# Side-chain requirements of a nanobody against a Methylocystis DUF86 protein

The starting design was a nanobody (VHH) modelled against a largely helical patch of a DUF86 domain-containing protein from an unclassified Methylocystis. All structures and outcomes described here were computed, and none was measured.

Target sequence, possibly one domain of the protein: MKSDRFYLEHIADSIRAIESYVAGGRDVFLRERIIQDAVIRNFEIIGEAAGKLSPELKATAPAPWTKIVAFRNRLIHAYWGVDLFLVWDVISKDLRPLGEEVERLLAKRGE

Starting nanobody: DVQLVESGGGLVQPGGSLRLSCAASESIDDFDSMAWYRQGPGEQRELVAVIRGLLADKYADSVKGRFTISRDNAKNMVYLLMSNLRPEDTAVYYCNRWGSEPWGQGTQVTVSS

Modelled complex:
């Protein structure tokens, strides 16, 4: 069984990957299918890892983990295609702050 | 695209409570970031509360512990529950997508004895 540290590290890595992929900006993201697919894949990885975090960790701050898992489920169940404007809005408003929270949690678990 | 209509304002005594409502003309997505702002007389508009897509709700320090933002997406509604109101909370309150324009007409909250 993998630890919370293992899953948090994978979440952090996938967040940084998304940030790298979208460095060219909103217009590039909305236009380039390869970037869109890579971003969505990494949100799926983030959501899967968040779902495997321990109940103890999730109980201390349930909002980010519950919402991240729900967002991943939205992306995999997008029957008529993913709403790319919504994905970009999440990236632009939430991604870096989420990364900072994950990195803070990793620092506390550095023992 | 989405029209947002604020309501629920009024005159209330200090220490009182009000619940503001924000009705959307179209579905609000669970992952949309929605916000309440306010503008007092002669002041700039300030952010009061945000219900965020992936993160915990955010509040201005001046209202933390007294105000609660929430939503009911089945009804296309966003709410601001205000308790322990103070005269300095007097303002026109606006609902919008976080960071978006244009603004609606807002709803007036007046806290006065």
């Amino acid at each position: 069984m993998k630890s919370d540290r293992f899953y948090l590290e994978h979440i952090a890595d996938s967040i940084r990957a998304i940030e790298s992929y979208v460095a060219g900006g909103r217009d590039v993201f909305l236009r380039e299918r390869i970037i869109q697919d890579a971003v969505i894949r990494n949100f799926e990885i983030i959501g899967e890892a968040a779902g495997k975090l321990s109940p103890e960790l999730k109980a201390t701050a349930p909002a980010p983990w519950t919402k991240i898992v729900a967002f991943r489920n939205r992306l995999i169940h997008a029957y008529w295609g993913v709403d790319l404007f919504l994905v970009w809005d999440v990236i632009s408003k939430d991604l870096r702050p989420l990364g900072e929270e994950v990195e803070r949690l990793l620092a506390k678990r550095g023992e | 695209d989405v029209q947002l209509v604020e309501s629920g304002g009024g005159l209330v005594q200090p220490g009182g409570s009000l619940r503001l409502s924000c009705a959307a003309s179209e579905s609000i997505d669970d992952f949309d970031s929605m916000a309440w702002y306010r503008q007092g007389p002669g002041e700039q508009r300030e952010l009061v509360a945000v219900i965020r897509g992936l993160l915990a709700d955010k509040y201005a320090d001046s209202v933390k512990g007294r105000f609660t933002i929430s939503r009911d997406n089945a009804k296309n509604m966003v709410y601001l529950l205000m308790s322990n109101l103070r005269p300095e909370d007097t303002a026109v309150y606006y609902c919008n997508r976080w960071g978006s324009e244009p603004w609606g007409q807002g709803t007036q909250v007046t806290v006065s004895s």

Residues are numbered sequentially along each chain, not by an antibody scheme. In CDR1, D29 formed a salt bridge with target R74 and touched L86, F31 lay against target A70, F71, R74 and L86, and D32 sat near target D89. In CDR2, R52 and L55 made backbone hydrogen bonds to target K67, while L54 and L55 covered a mostly nonpolar surface. From CDR3, W98 rested on target K93 and made a backbone hydrogen bond to it.

Each design below carried one swap and was compared with the template, the best design up to that point.

## 1. R52D

This swap replaced the CDR2 arginine that made a backbone hydrogen bond to target K67. The design came out far behind in the prediction and could not be placed reliably on the target. Reversing the charge near the acidic target residue D94 may have turned attraction into repulsion.

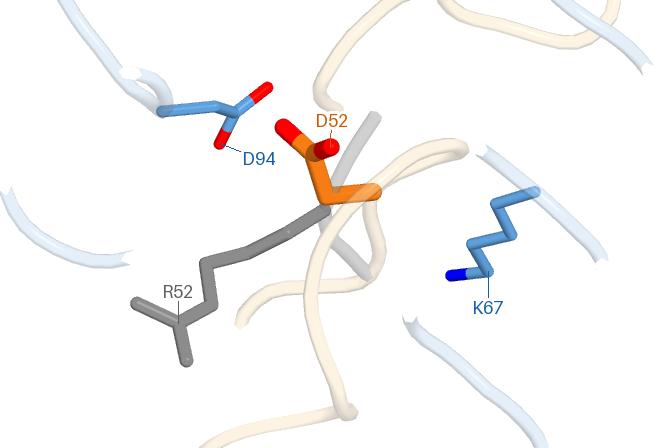
R52D overlaid on the template's pose near K67 and D94, with the old side chain gray, the new one orange and target residues blue. Dashes in these pictures mark polar contacts in a single prediction; a bond that most other predictions lack is treated as absent in the text.

## 2. L54F

In CDR2, L54 nestled against target I68, F71, V90 and D94, with a backbone hydrogen bond to D94. The predicted effect of phenylalanine was strongly negative, and the binding mode became uncertain. The ring preserved hydrophobicity but was probably too bulky for the space.

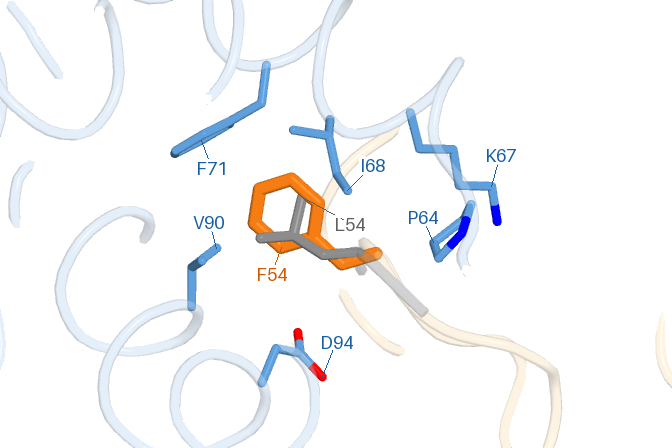
L54F among target I68, F71, V90 and D94.

## 3. F31W

Tryptophan enlarged the CDR1 ring that lay against target A70, F71, R74 and L86. The swap was predicted to destabilize the complex severely, and no dependable pose emerged. The site may be fitted too closely to phenylalanine to accept an indole.

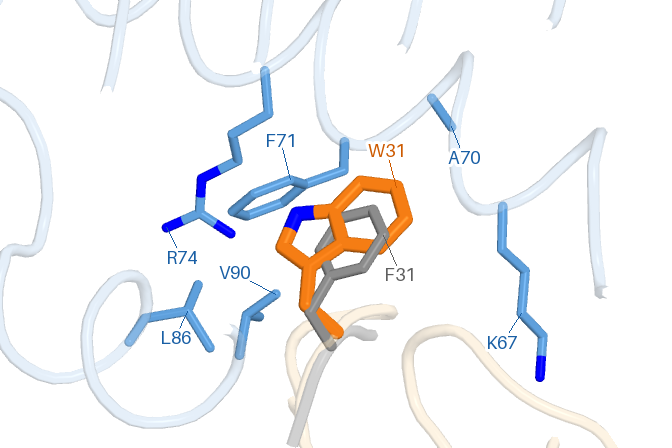
F31W beside target A70, F71, R74 and L86.

## 4. L54P

Proline took the place of the leucine contacting target I68, F71, V90 and D94. This design was far inferior by the score, with no trustworthy placement. Proline has less reach, lacks an amide hydrogen and constrains the backbone, so it could have disturbed both packing and hydrogen bonding.

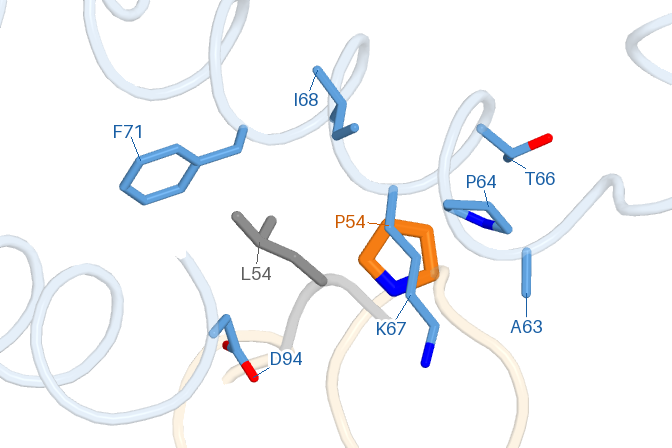
L54P overlaid on the template's pose near target I68, F71 and D94.

## 5. R52Q

The arginine with the backbone bond to target K67 was changed to neutral glutamine. The swap was expected to reduce affinity sharply, and the pose was left unresolved. Since no acid was introduced, repulsion could not be the whole explanation at this position. Arginine's own charge or length probably contributed.

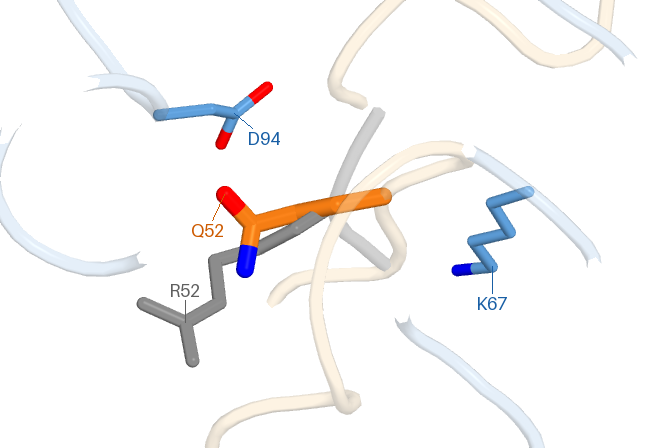
R52Q overlaid on the template's pose near target K67 and D94.

## 6. L54R

Arginine was substituted for the leucine seated against target I68, F71, V90 and D94. The design fell far behind in the prediction and had no credible docking. Although D94 offered an opposite charge, the site was mainly nonpolar, and burying a long, charged group there was likely costly.

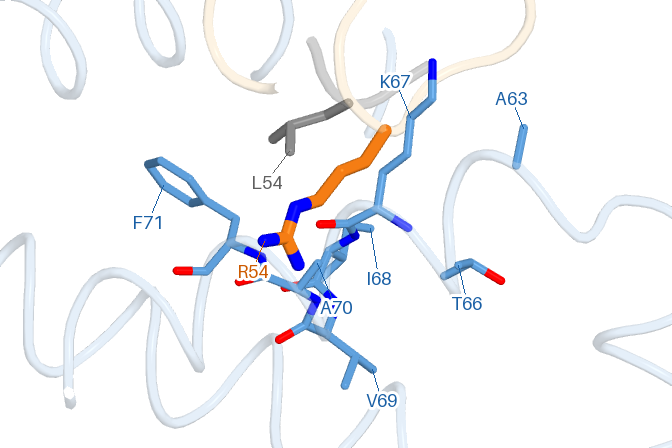
L54R overlaid on the template's pose near target K67, I68 and F71.

## 7. F31G

Glycine removed the side chain that touched target A70, F71, R74 and L86. The predicted effect was strongly negative, and the nanobody's position could not be established. Lost packing and a looser loop were plausible causes. Together with F31W, this suggested a need for a side chain close to phenylalanine in size.

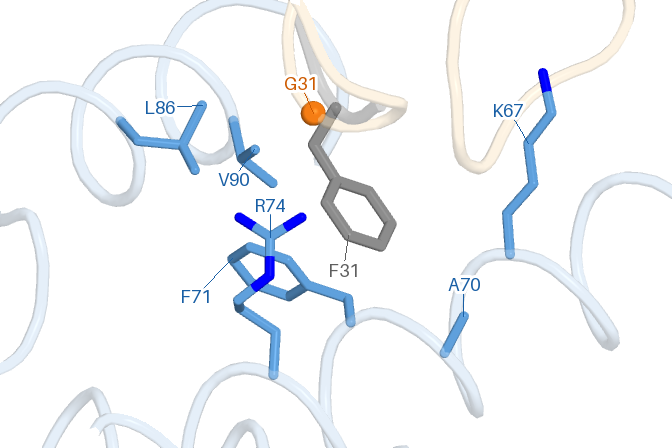
F31G overlaid on the template's pose near target A70, F71, R74 and L86.

## 8. L55I

The CDR2 residue L55, which lay on target P97 and L98 and made a backbone hydrogen bond to K67, became isoleucine. The design was inferior by the score, and its pose was uncertain. The contacts did not explain why so conservative a swap had this effect.

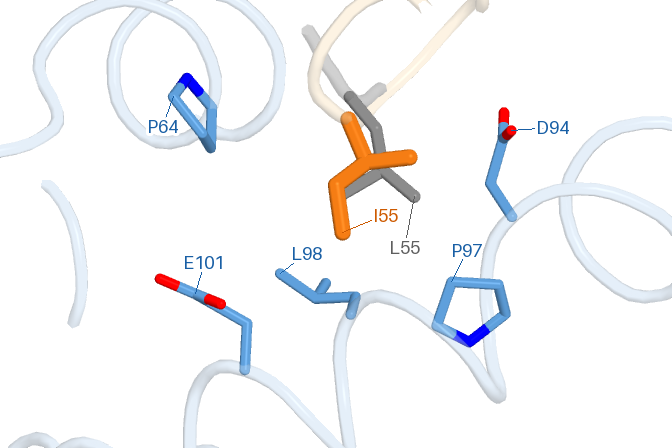
L55I near target D94, P97 and L98.

## 9. D32Y

In CDR1, tyrosine replaced an aspartate that sat close to the like charge of target D89. The swap was expected to enhance affinity greatly, and this design became the template. Y32 lay against target F85, L86 and D89 and hydrogen-bonded to the backbone of L86, while binder S33 gained a backbone hydrogen bond to D89. Relief of repulsion and added aromatic packing probably both helped, although this design could not separate them.

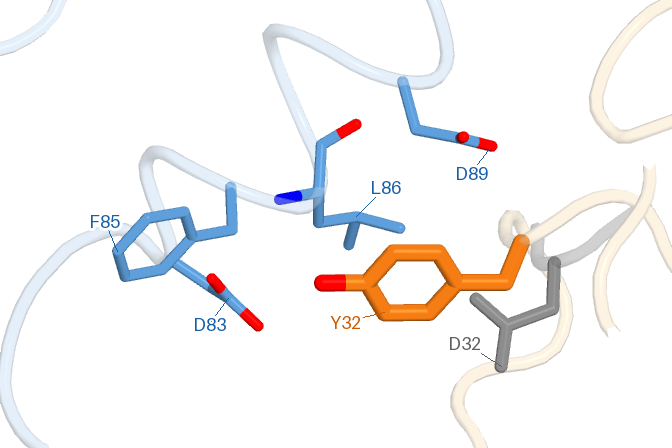
D32Y beside target F85, L86 and D89.

## 10. L54I

With Y32 in place, the leucine touching target I68, F71, V90 and D94 was exchanged for its isomer. The design came out behind in the prediction. I54 kept those partners and the backbone bond to D94, but binder L55 lost its backbone bond to target K67. Branching nearer the main chain may have shifted the loop, suggesting that shape mattered here as well as hydrophobicity.

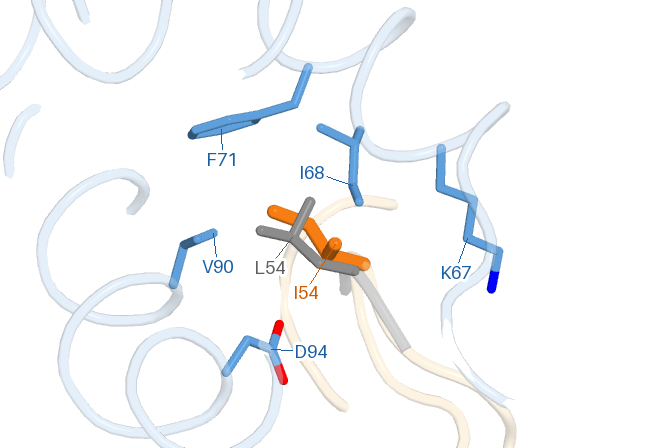
L54I with target K67, I68, F71, V90 and D94.

## 11. G53A

A methyl group was added to the CDR2 glycine, which only grazed target K67 and D94. The design was superior by the score and became the template. A53 made a backbone hydrogen bond to D94, and binder D57 gained a salt bridge with K67, although binder S33 lost its bond to D89. Alanine may have steadied the loop in a conformation suited to the target.

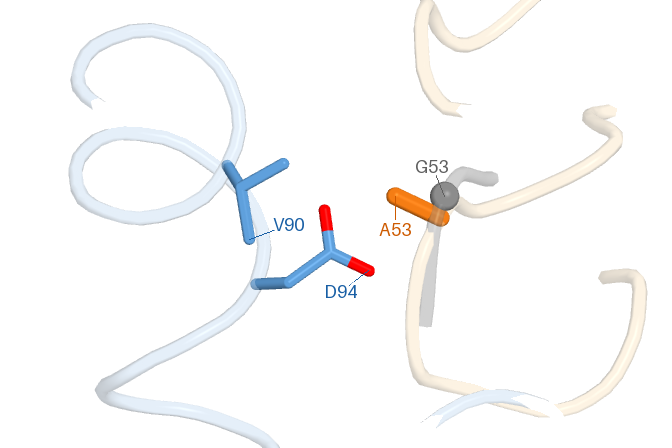
G53A near target V90 and D94.

## 12. L55V

In the template carrying Y32 and A53, L55 touched target D94, P97 and L98 and retained its backbone bond to K67. Shortening it to valine left the prediction essentially unchanged, and leucine was kept.

V55 still touched P97 and L98, but its D94 contact and K67 bond disappeared, as did the salt bridge from binder D57. Elsewhere in the binder, D30 gained a backbone hydrogen bond to target K67, F31 reached the same lysine, and A56 met target P62. These gains may have offset the losses. Valine's tolerance, albeit on a different template, argued against blaming branching alone for the L55I result.

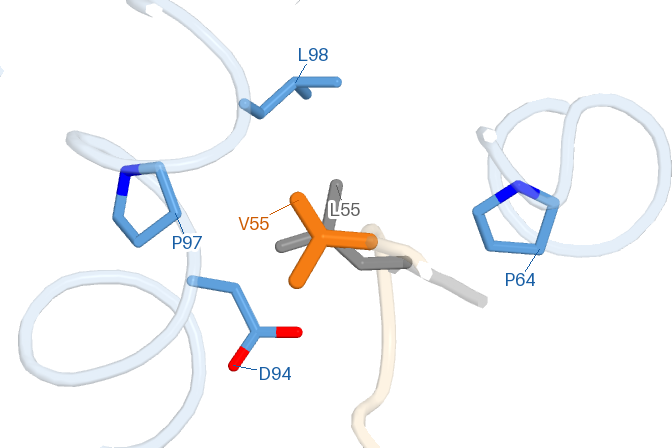
L55V near target D94, P97 and L98.

## 13. A56P

Proline replaced a CDR2 alanine in marginal contact with target A63, P64 and K67. The predicted effect was neutral, so the template stood. P56 settled against A63 and P64, but extra packing at this edge of the interface apparently added little.

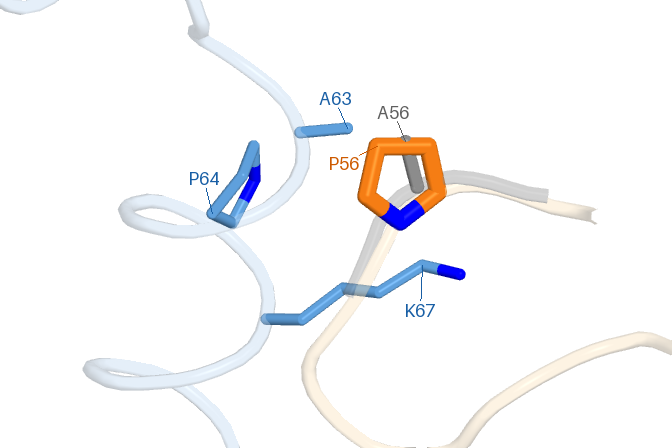
A56P beside target A63, P64 and K67.

## 14. L54R

Arginine was tried again in place of the leucine contacting target I68, F71, V90 and D94, now alongside Y32 and A53. It was predicted to destabilize the complex severely, again without a reliable pose. The improvements elsewhere apparently could not compensate for a charge in this nonpolar site.

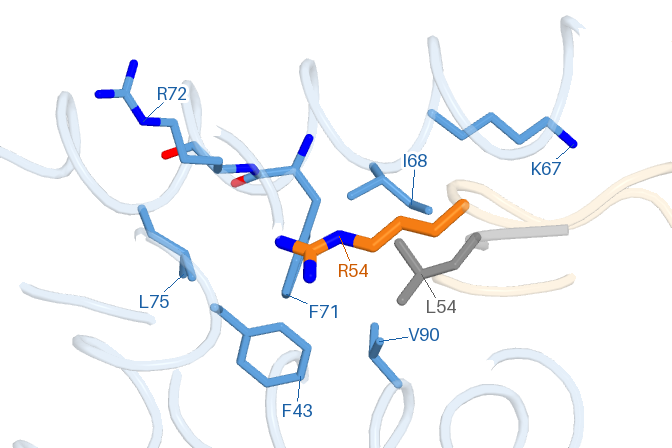
L54R overlaid on the template's pose near target I68, F71 and V90.

## 15. D57P

This swap exchanged the CDR2 aspartate that formed a salt bridge with target K67 for proline. The design came out about level in the prediction and was not carried forward. P57 had no persistent target contact. The bridge therefore seemed dispensable, and was unlikely to be the main source of the benefit from G53A.

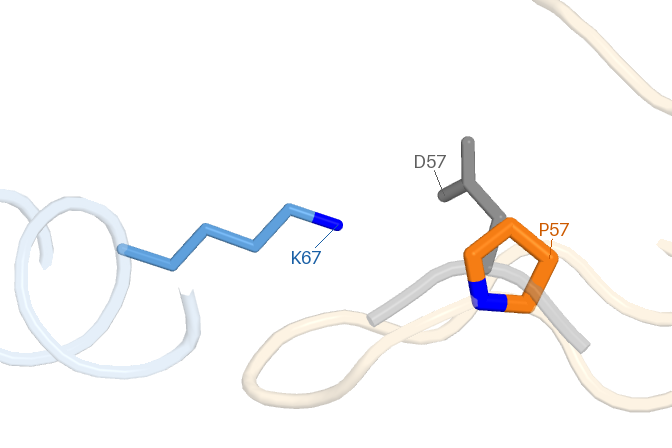
D57P near target K67.

## 16. A56K

The alanine that brushed target A63, P64 and K67 was changed to lysine. No appreciable change in affinity was expected, and the template was retained. K56 only skimmed A63 and probably pointed toward solvent, consistent with a peripheral position that also accepted proline.

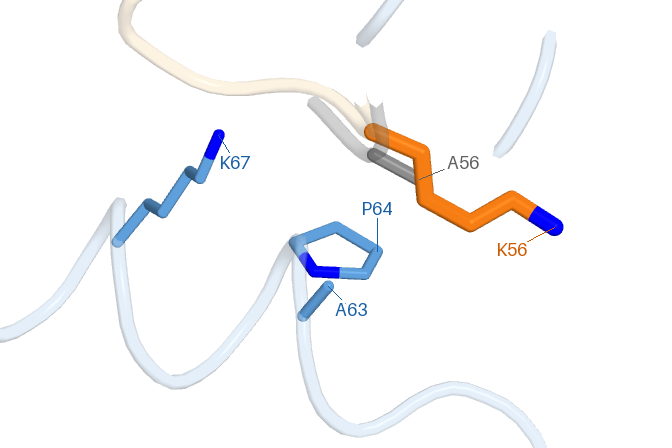
A56K near target A63, P64 and K67.

## 17. R52Y

Tyrosine replaced the arginine with the backbone hydrogen bond to target K67. The swap was expected to reduce affinity. Y52 preserved that bond and leaned on target D94, which also gained a hydrogen bond from binder S33. These contacts may have partly made up for the missing positive charge, but they did not match arginine.

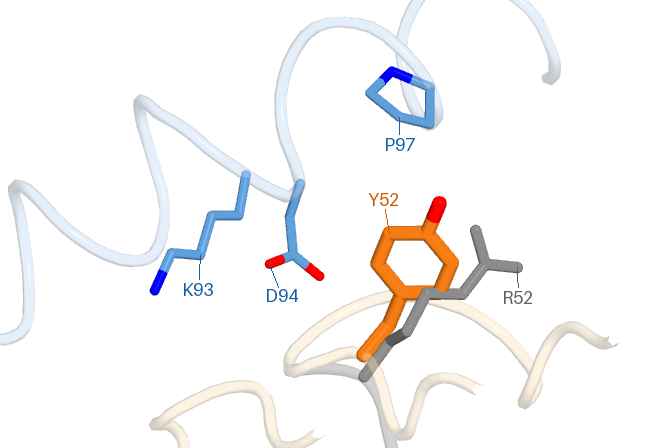
R52Y near target K93, D94 and P97.

## 18. R52E

The same arginine, still bonded to target K67, was changed to glutamate. The design was far inferior by the score. E52 kept the backbone bond but brought a negative charge close to target D94. The likely repulsion supported the inference that arginine suited this position electrostatically, even though it had formed no salt bridge.

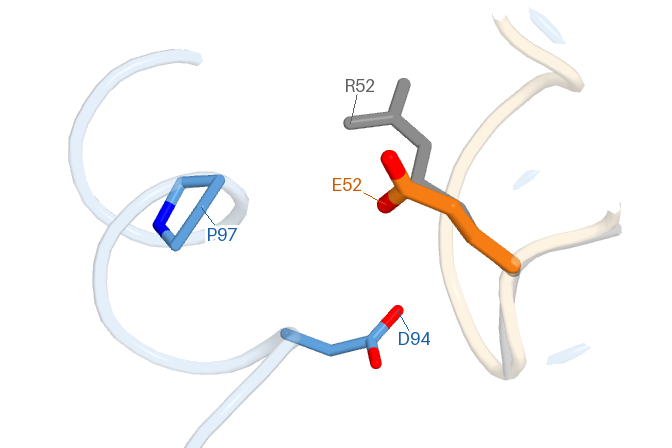
R52E near target D94 and P97.

## 19. D30Y

In CDR1, tyrosine replaced an aspartate that made only glancing contact with target R74. The design was equivalent by the score, and the template remained. Y30 found no lasting partner, although binder Y32 gained a hydrogen bond to target D83. Unlike at position 32, the ring apparently had no surface to rest against.

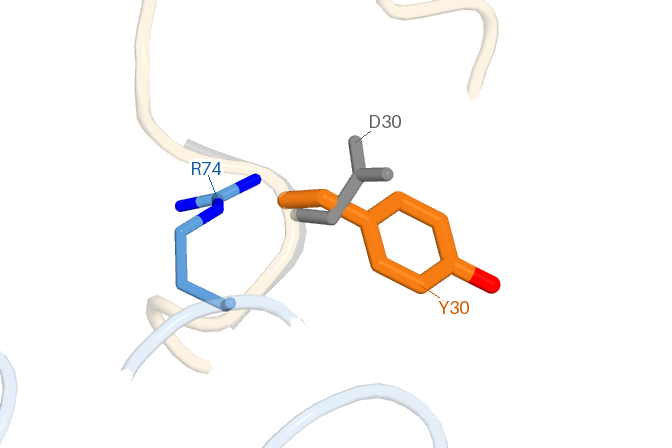
D30Y near target R74.

## The final design and the target's preferences

The best design carried D32Y and G53A. It came out far ahead of the start in the prediction, with moderate confidence in the modelled interface.

Final nanobody: DVQLVESGGGLVQPGGSLRLSCAASESIDDFYSMAWYRQGPGEQRELVAVIRALLADKYADSVKGRFTISRDNAKNMVYLLMSNLRPEDTAVYYCNRWGSEPWGQGTQVTVSS

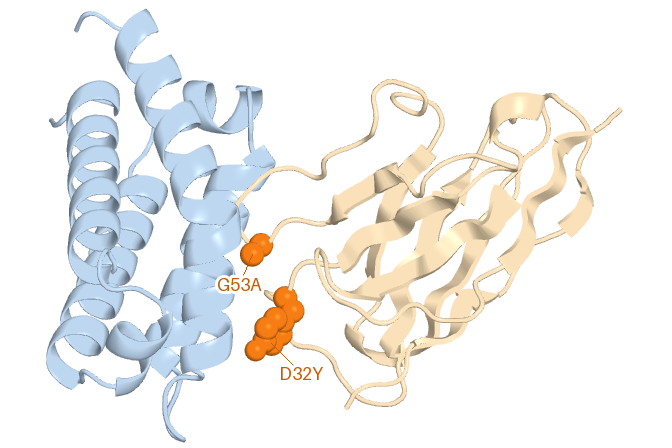
The final complex, with the target pale blue, the binder pale orange and the side chains changed from the start shown as orange spheres.

The predictions favored closely fitted hydrophobic anchors: phenylalanine at binder position 31, against target A70, F71, R74 and L86, and leucine at 54, against target I68, F71, V90 and D94. Every replacement tried at either position was unfavorable. They also favored tyrosine at 32 beside target L86 and D89, arginine at 52 near target D94, and alanine over glycine at 53. Position 55 took leucine or valine against target P97 and L98, although isoleucine fared worse on the starting template.

Binder positions 30, 56 and 57 tolerated the swaps tried without benefit. Binder D29 and W98 kept their contacts with target R74 and K93, respectively, but were never varied, so their importance remained unknown.

Overall, the predictions favored preserving the size and shape of the anchors, keeping charge and proline out of position 54, and avoiding acidic side chains beside target D89 and D94.